Nanobody designs against holo-[acyl-carrier-protein] synthase

The nanobody covers a largely helical face of holo-[acyl-carrier-protein] synthase from Bacillota, where aromatic and aliphatic side chains lie among charged ones. Every structure here is computed, and every statement about binding is a prediction drawn from the modeled interface rather than a measurement.

Target sequence: MIFGIGTDIFLMSRIAKQAISDGDPFIMRSYTEKERKESKNHNNLEIYYATRFSAKEAVYKSISKIGLEFRPEEIEILCDLDGCPRVFLYGKTEQALSQKTSKKYAVFISISYDTEYCSTFAVAEIF

Starting nanobody, numbered sequentially along the chain: QVQLVESGGGLVQPGRSLRLSCAASGYTISNSINAWYRQAPGKQRELVASIFSFGSTYYADSVKGRFTISRDNGKNTVYLQMNSLKPEDTAVYYCNVGFLRYWGQGTQVTVSS

This is the structural model for those sequences.
């Protein structure tokens, strides 16, 4: 059963390249270590960080009705071996969703972008 | 051109309150992430609070329950209400809008008896 859906449109130039390079506290706090490591293999850091932040917002919107605060560090977006983005939830975000769904949930995303904008879509499913 | 005008800093006694304001022009704050940072002498700049486009907020543990970030989209202004101020809150406070892109010049907050 679909529990919720979320979408986000993000102007990718909003992310300051300098903040990524300098390890700004917001970047360090909003992205997991694995995401920051994965970004080093991406040919465009601005696109990487923008698309993942937009995906985190889309995921949040798909589940926010449970009364959850947005904690982007708890919503991890990593690509599998086929290049498909996968969602991993942690901390208070994971605990709240697991409690509401009796741990029988899945969250899926899709990411698309052009030169200026990315679009992300998330579906939260319960069984 | 994006301009940020910060105000509301100053010298106050412990336990008092201040409200910081950051009025933006040339950029619409409602569609972005807005934040307050601070930097004390000899320390690294730290994120104090953030407000996201859909209104959710984030606070550093050291200020949680005492500080409130908000915004007025009609005035294109982001605020930091700082209650129960402590000497360790003494720092230069910086407004950030546009998801880390635009920064204010900073406003000094000094909490001392």
């Amino acid at each position: 059963m679909i529990f919720g859906i979320g979408t986000d449109i993000f102007l990718m130039s909003r992310i300051a390249k300098q903040a990524i390079s300098d390890g700004d506290p917001f970047i360090m706090r909003s992205y997991t270590e694995k995401e920051r490591k994965e970004s080093k293999n991406h040919n465009n850091l601005e696109i990487y960080y923008a698309t993942r932040f937009s995906a985190k917002e889309a995921v949040y919107k798909s589940i926010s009705k449970i009364g959850l605060e947005f904690r982007p560090e708890e919503i991890e977006i990593l690509c599998d071996l086929d290049g498909c983005p996968r969602v991993f939830l942690y901390g208070k975000t994971e605990q709240a969703l697991s409690q509401k769904t009796s741990k029988k949930y899945a969250v899926f995303i899709s990411i698309s972008y052009d030169t200026e904008y990315c679009s992300t879509f998330a579906v939260a499913e319960i069984f | 051109q994006v301009q940020l005008v910060e105000s509301g800093g100053g010298l106050v006694q412990p336990g008092r309150s201040l409200r910081l304001s950051c009025a933006a022009s040339g950029y619409t704050i409602s569609n972005s992430i807005n934040a307050w940072y601070r930097q004390a002498p000899g320390k690294q700049r730290e994120l104090v609070a953030s407000i996201f486009s859909f209104g959710s907020t984030y606070y550093a543990d050291s200020v949680k329950g005492r500080f409130t970030i908000s915004r007025d989209n009609g005035k294109n202004t982001v605020y930091l209400q700082m209650n129960s101020l402590k000497p360790e809150d003494t720092a230069v406070y910086y407004c950030n809008v546009g998801f880390l892109r635009y920064w204010g010049q900073g406003t000094q907050v000094t909490v001392s008896s």

At the outset, the binder's Ile33, Leu47, Phe52 and Phe99 gather around the target's Phe26, while binder Tyr37 hydrogen-bonds to target Asp24. This sequence is the current lead until another ranks higher.

Design 1. Changing Phe99 to Trp in CDR3 is computed to be strongly unfavorable. The phenyl ring lies against the target's Phe10, Arg14, Ile15, Phe26 and Phe53. The variant has no reliable pose, so poor fit of the larger indole in this setting is only an inference.

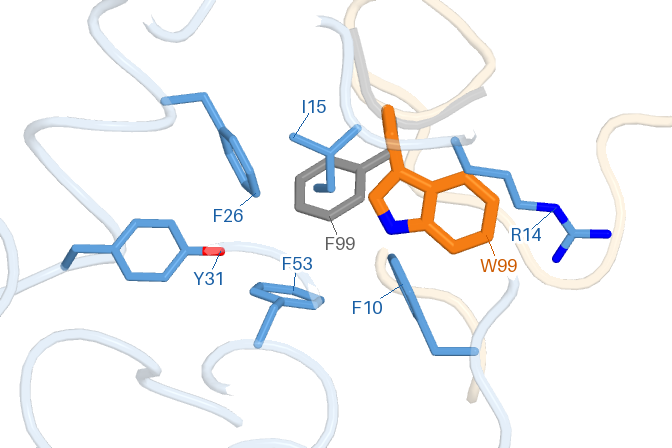
Phe99 to Trp near target Phe10, Ile15, Phe26 and Phe53, with the old side chain gray, the new one orange and target residues blue. Dashes in these pictures mark polar contacts in a single prediction; the discussion ignores those that don't recur across predictions.

Design 2. With Gly98 to Trp and Phe99 to Tyr, both in CDR3, predicted affinity falls sharply. Gly98 only grazes target Arg14, and the pair adds considerable bulk and a hydroxyl near a hydrophobic patch. The complex cannot be placed with confidence, and the two effects cannot be separated.

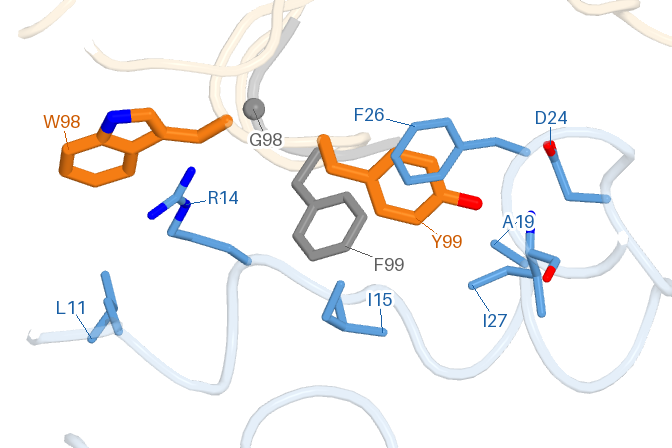
Gly98 to Trp and Phe99 to Tyr, with target Arg14, Ile15 and Phe26.

Design 3. Phe99 to Thr ranks far lower and yields no dependable pose. A short, polar side chain presumably cannot replace the ring's packing on target Ile15, Phe26 and Phe53.

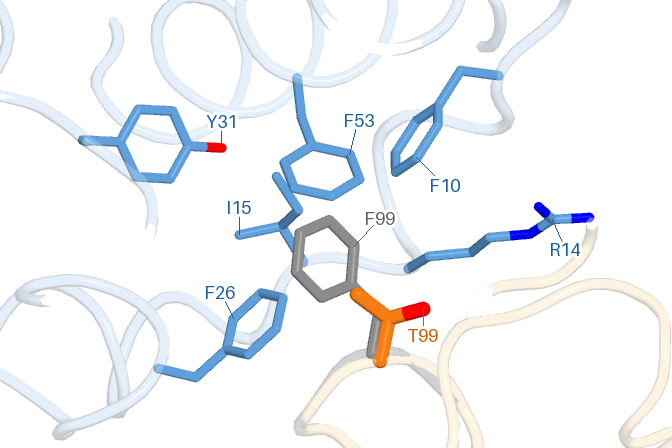
Phe99 to Thr laid onto the earlier pose, beside target Ile15, Phe26 and Phe53.

Design 4. Phe99 to Asp comes out far behind in the prediction, again with an uncertain pose. Although target Arg14 is nearby, burying a carboxylate among phenyl rings is probably too costly.

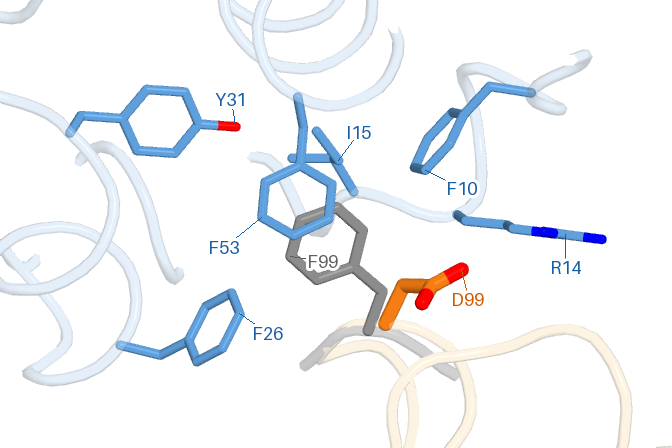
Phe99 to Asp laid onto the earlier pose, near target Arg14, Phe26 and Phe53.

Design 5. In CDR2, Phe54 to Tyr leaves predicted affinity about the same. The ring keeps the target's Glu57 and Lys61 but loses Tyr60 and Phe70. This partly polar site seems to accommodate a hydroxyl, and the lead keeps Phe.

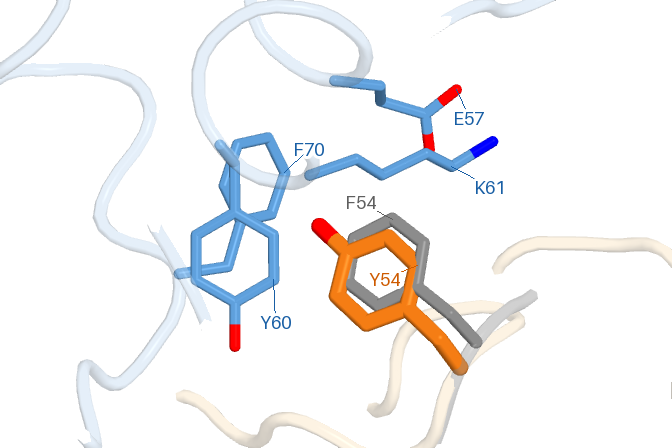
Phe54 to Tyr, with target Glu57, Tyr60, Lys61 and Phe70.

Design 6. Arg101 to Ser in CDR3 ranks level with the current lead. A hydrogen bond to the backbone of target Ser13 gives way to one with the backbone of Arg14, while binder Tyr37 and Phe99 lose packing on target Asp24 and Arg14, respectively. The positive charge appears dispensable, but the change is not kept.

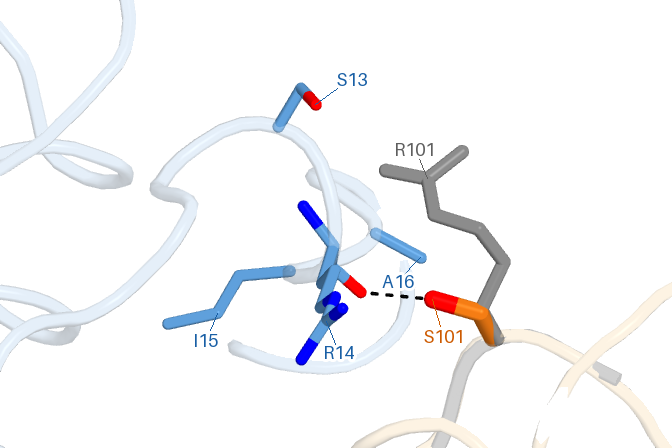
Arg101 to Ser beside target Ser13 and Arg14.

Design 7. Ser53 to Gly in CDR2, together with Leu100 to Met in CDR3, is computed to be unfavorable. The serine just reaches target Glu57, and the leucine rests on target Ala19, Asp24, Phe26 and Ile27. Both replacements add flexibility, but without a reliable pose the cause remains open.

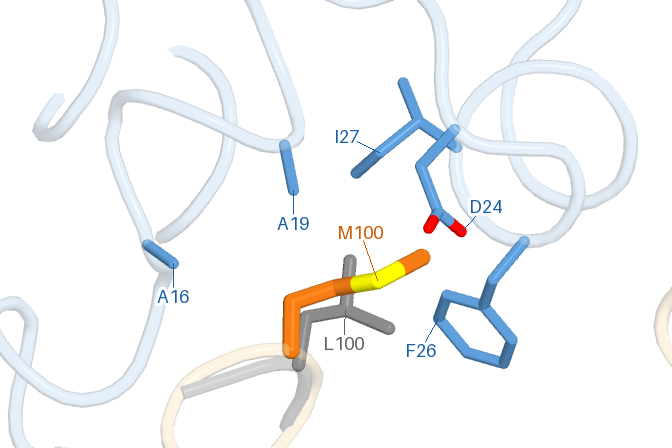
Leu100 to Met laid onto the earlier pose, near target Ala19, Asp24, Phe26 and Ile27.

Design 8. With Gly98 to Ile in CDR3, predicted affinity rises greatly. Where glycine merely brushes target Arg14, isoleucine packs against target Phe26. Binder Phe99 leaves target Phe10 and Arg14 for Ile20; binder Tyr27 and Leu47 gain packing on target Arg14 and Pro25, respectively, and Tyr37 loses its packing on Asp24. The branched side chain probably both fills space and reseats the loop. This becomes the current lead.

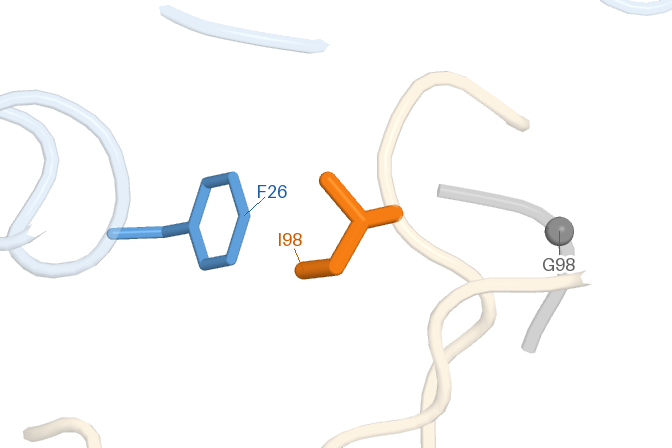
Gly98 to Ile beside target Phe26, with the old binder laid onto the new pose.

Design 9. Phe52 to Arg in CDR2 comes out far behind in the prediction. The ring sits among the target's Phe26, Phe53, Phe70 and Pro72, a nonpolar setting likely to penalize a charge. The model finds no convincing placement for the variant.

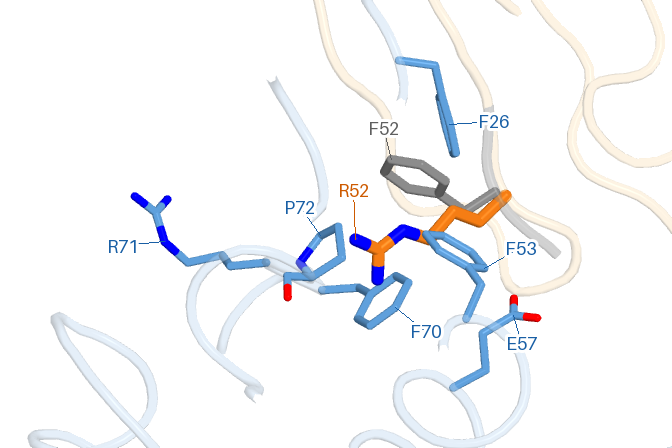
Phe52 to Arg laid onto the earlier pose, among target Phe26, Phe53, Phe70 and Pro72.

Design 10. Phe99 to Ile ranks much lower. In the current lead, the ring reaches target Ile20, Phe26, Tyr49, Ala50 and Phe53, and its backbone hydrogen-bonds to that of target Ala16. Isoleucine keeps that bond but packs only on Phe26, and the new packing by binder Tyr27 and Leu47 disappears. Hydrophobicity without reach seems insufficient.

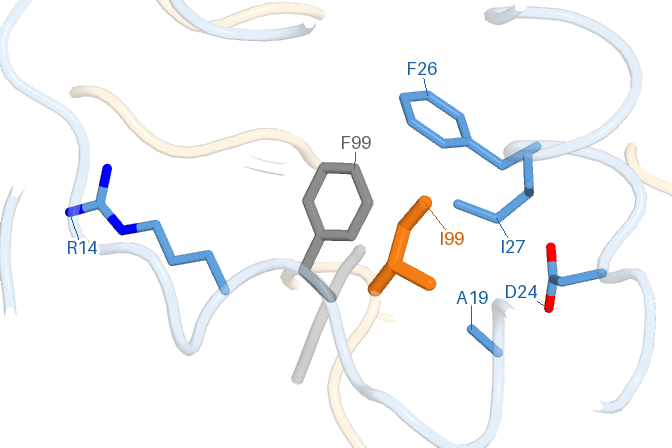
Phe99 to Ile near target Phe26 and Ile27, with the old binder laid onto the new pose.

Design 11. Tyr27 to Leu in CDR1 is computed to be roughly neutral. Tyrosine packs on and hydrogen-bonds to target Arg14, which leucine scarcely reaches, while binder Arg101 gains contact with target Ala19. The Arg14 interaction may contribute little, or be compensated. The lead retains Tyr.

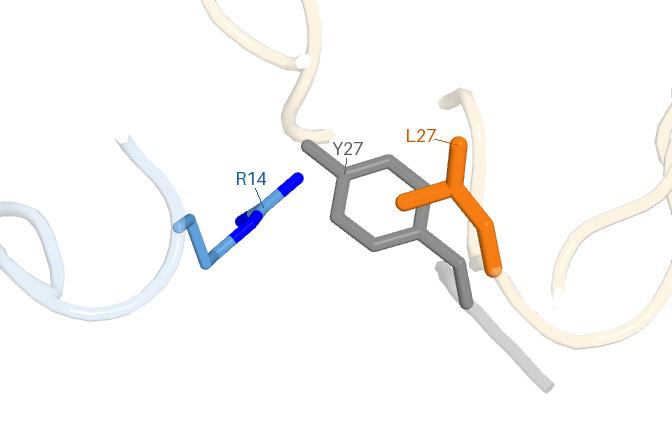
Tyr27 to Leu beside target Arg14.

Design 12. For Phe52 to Gln plus Ser56 to Asn, both in CDR2, predicted affinity falls steeply. Glutamine keeps target Phe70 but loses Phe26, Phe53 and Pro72. Asparagine preserves the serine's hydrogen bond to the Phe70 backbone and adds packing there. The missing ring is the likelier cause, though neither change is tested alone.

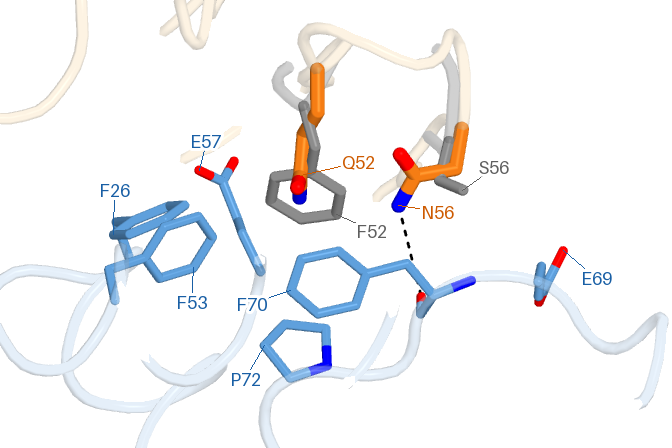
Phe52 to Gln and Ser56 to Asn, with target Phe26, Phe53, Phe70 and Pro72.

Design 13. Phe52 to Tyr in CDR2, paired with Phe99 to Trp in CDR3, comes out ahead in the prediction. Tyr52 keeps target Phe26, Phe53 and Phe70, losing Pro72. Trp99 retains the old ring's contacts and extends to target Ile27 and Tyr31. Binder Leu47 trades target Pro25 for Arg29, binder Arg101 meets Gln18, and the binder's Ser30 backbone hydrogen-bonds to Arg14. Trp99 fares badly in design 1, so Ile98, Tyr52 or both may let it fit here. Neither change earns separate credit, and both enter the current lead.

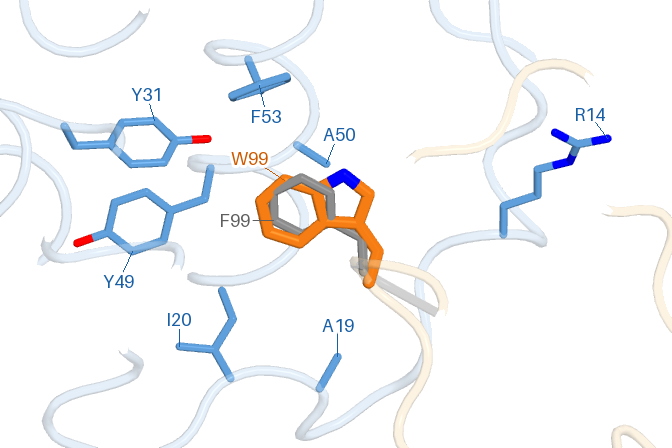
Phe99 to Trp among target Ile20, Tyr31, Tyr49, Ala50 and Phe53.

Design 14. Ser56 to Arg in CDR2 is computed to be highly unfavorable. Serine here only skims target Phe70. Arginine hydrogen-bonds to that residue's backbone and forms a salt bridge with target Glu73, but presses against the like-charged Arg71. Binder Tyr37 loses target Pro25, Leu47 swaps Arg29 for Pro25, and binder Ser30 loses its bond to Arg14, while binder Tyr52 gains target Ser30 and Pro72. Repulsion and this rearrangement may outweigh the gains.

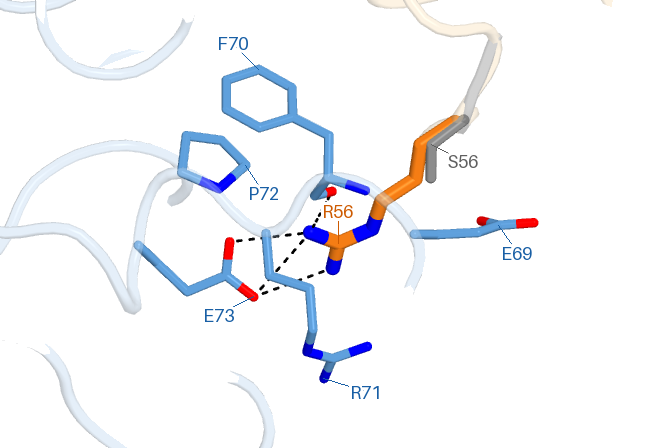
Ser56 to Arg near target Phe70, Arg71 and Glu73, with the old binder laid onto the new pose.

Design 15. Tyr58 to Glu in CDR2 ranks far lower, with no trustworthy pose. Tyrosine both packs on and hydrogen-bonds to target Arg29. Glutamate offers a complementary charge, but perhaps cannot replace a flat ring lying along the arginine.

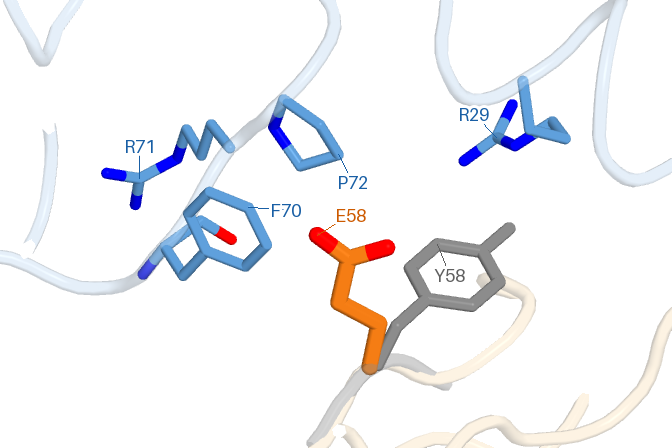
Tyr58 to Glu laid onto the earlier pose, beside target Arg29.

Design 16. With Leu100 to Thr in CDR3, predicted affinity rises. By now the leucine packs only on target Arg14. Threonine makes glancing contact with target Arg14, Ala16 and Ala19, and binder Arg101 loses its packing on Ala19. The contacts do not explain the gain, though a smaller polar residue may suit this edge. Thr100 joins the current lead.

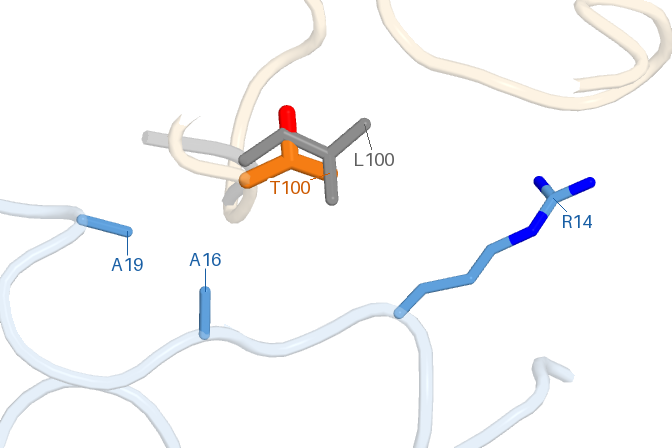
Leu100 to Thr, with target Arg14, Ala16 and Ala19.

Design 17. Ile98 to Phe in CDR3 comes out far behind in the prediction. Both side chains pack on target Phe26, and the only contact lost is binder Leu47 on target Arg29. That hardly explains so large a drop; the ring may be too bulky here.

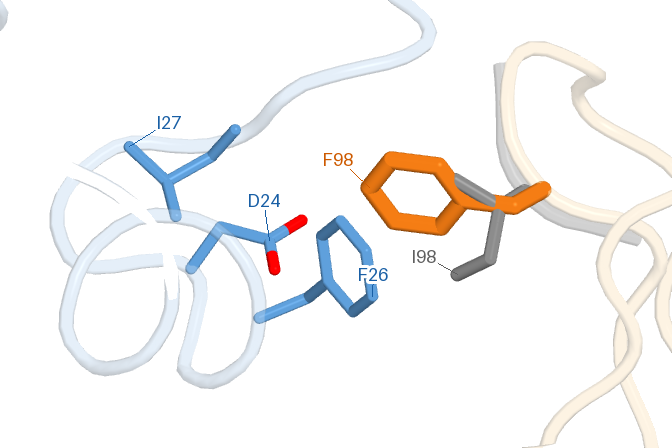
Ile98 to Phe near target Asp24, Phe26 and Ile27.

The best overall is design 16, carrying Phe52 to Tyr, Gly98 to Ile, Phe99 to Trp and Leu100 to Thr. Its predicted affinity is far above that of the start, and its interface is modeled with confidence.

Final sequence: QVQLVESGGGLVQPGRSLRLSCAASGYTISNSINAWYRQAPGKQRELVASIYSFGSTYYADSVKGRFTISRDNGKNTVYLQMNSLKPEDTAVYYCNVIWTRYWGQGTQVTVSS

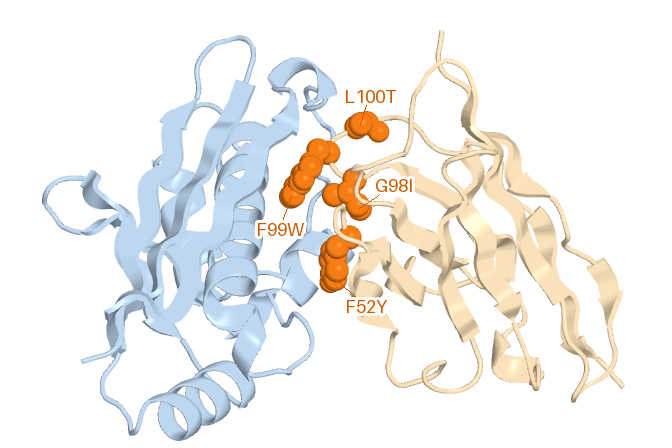
The final complex, with the target pale blue, the binder pale orange and side chains that differ from the start as orange spheres.

The predictions favor a binder that encloses the target's Phe26 and Phe53 in hydrophobic side chains. Binder position 99 needs a large aromatic reaching toward target Ile20, Tyr49 and Ala50: Phe serves, and Trp does in the company of Ile98 and Tyr52. Position 98 favors a branched aliphatic against target Phe26, and position 52 an aromatic spanning Phe26, Phe53 and Phe70, with binder Ile33 and Leu47 completing the cluster. Around it, the predictions favor Tyr58 on target Arg29 and the small Thr at binder position 100, while 27, 54 and 101 tolerate the substitutions tried. They argue against small or charged residues at 99, an aromatic at 98, losing the ring at 52 or 58, and an arginine at 56 beside the target's Arg71.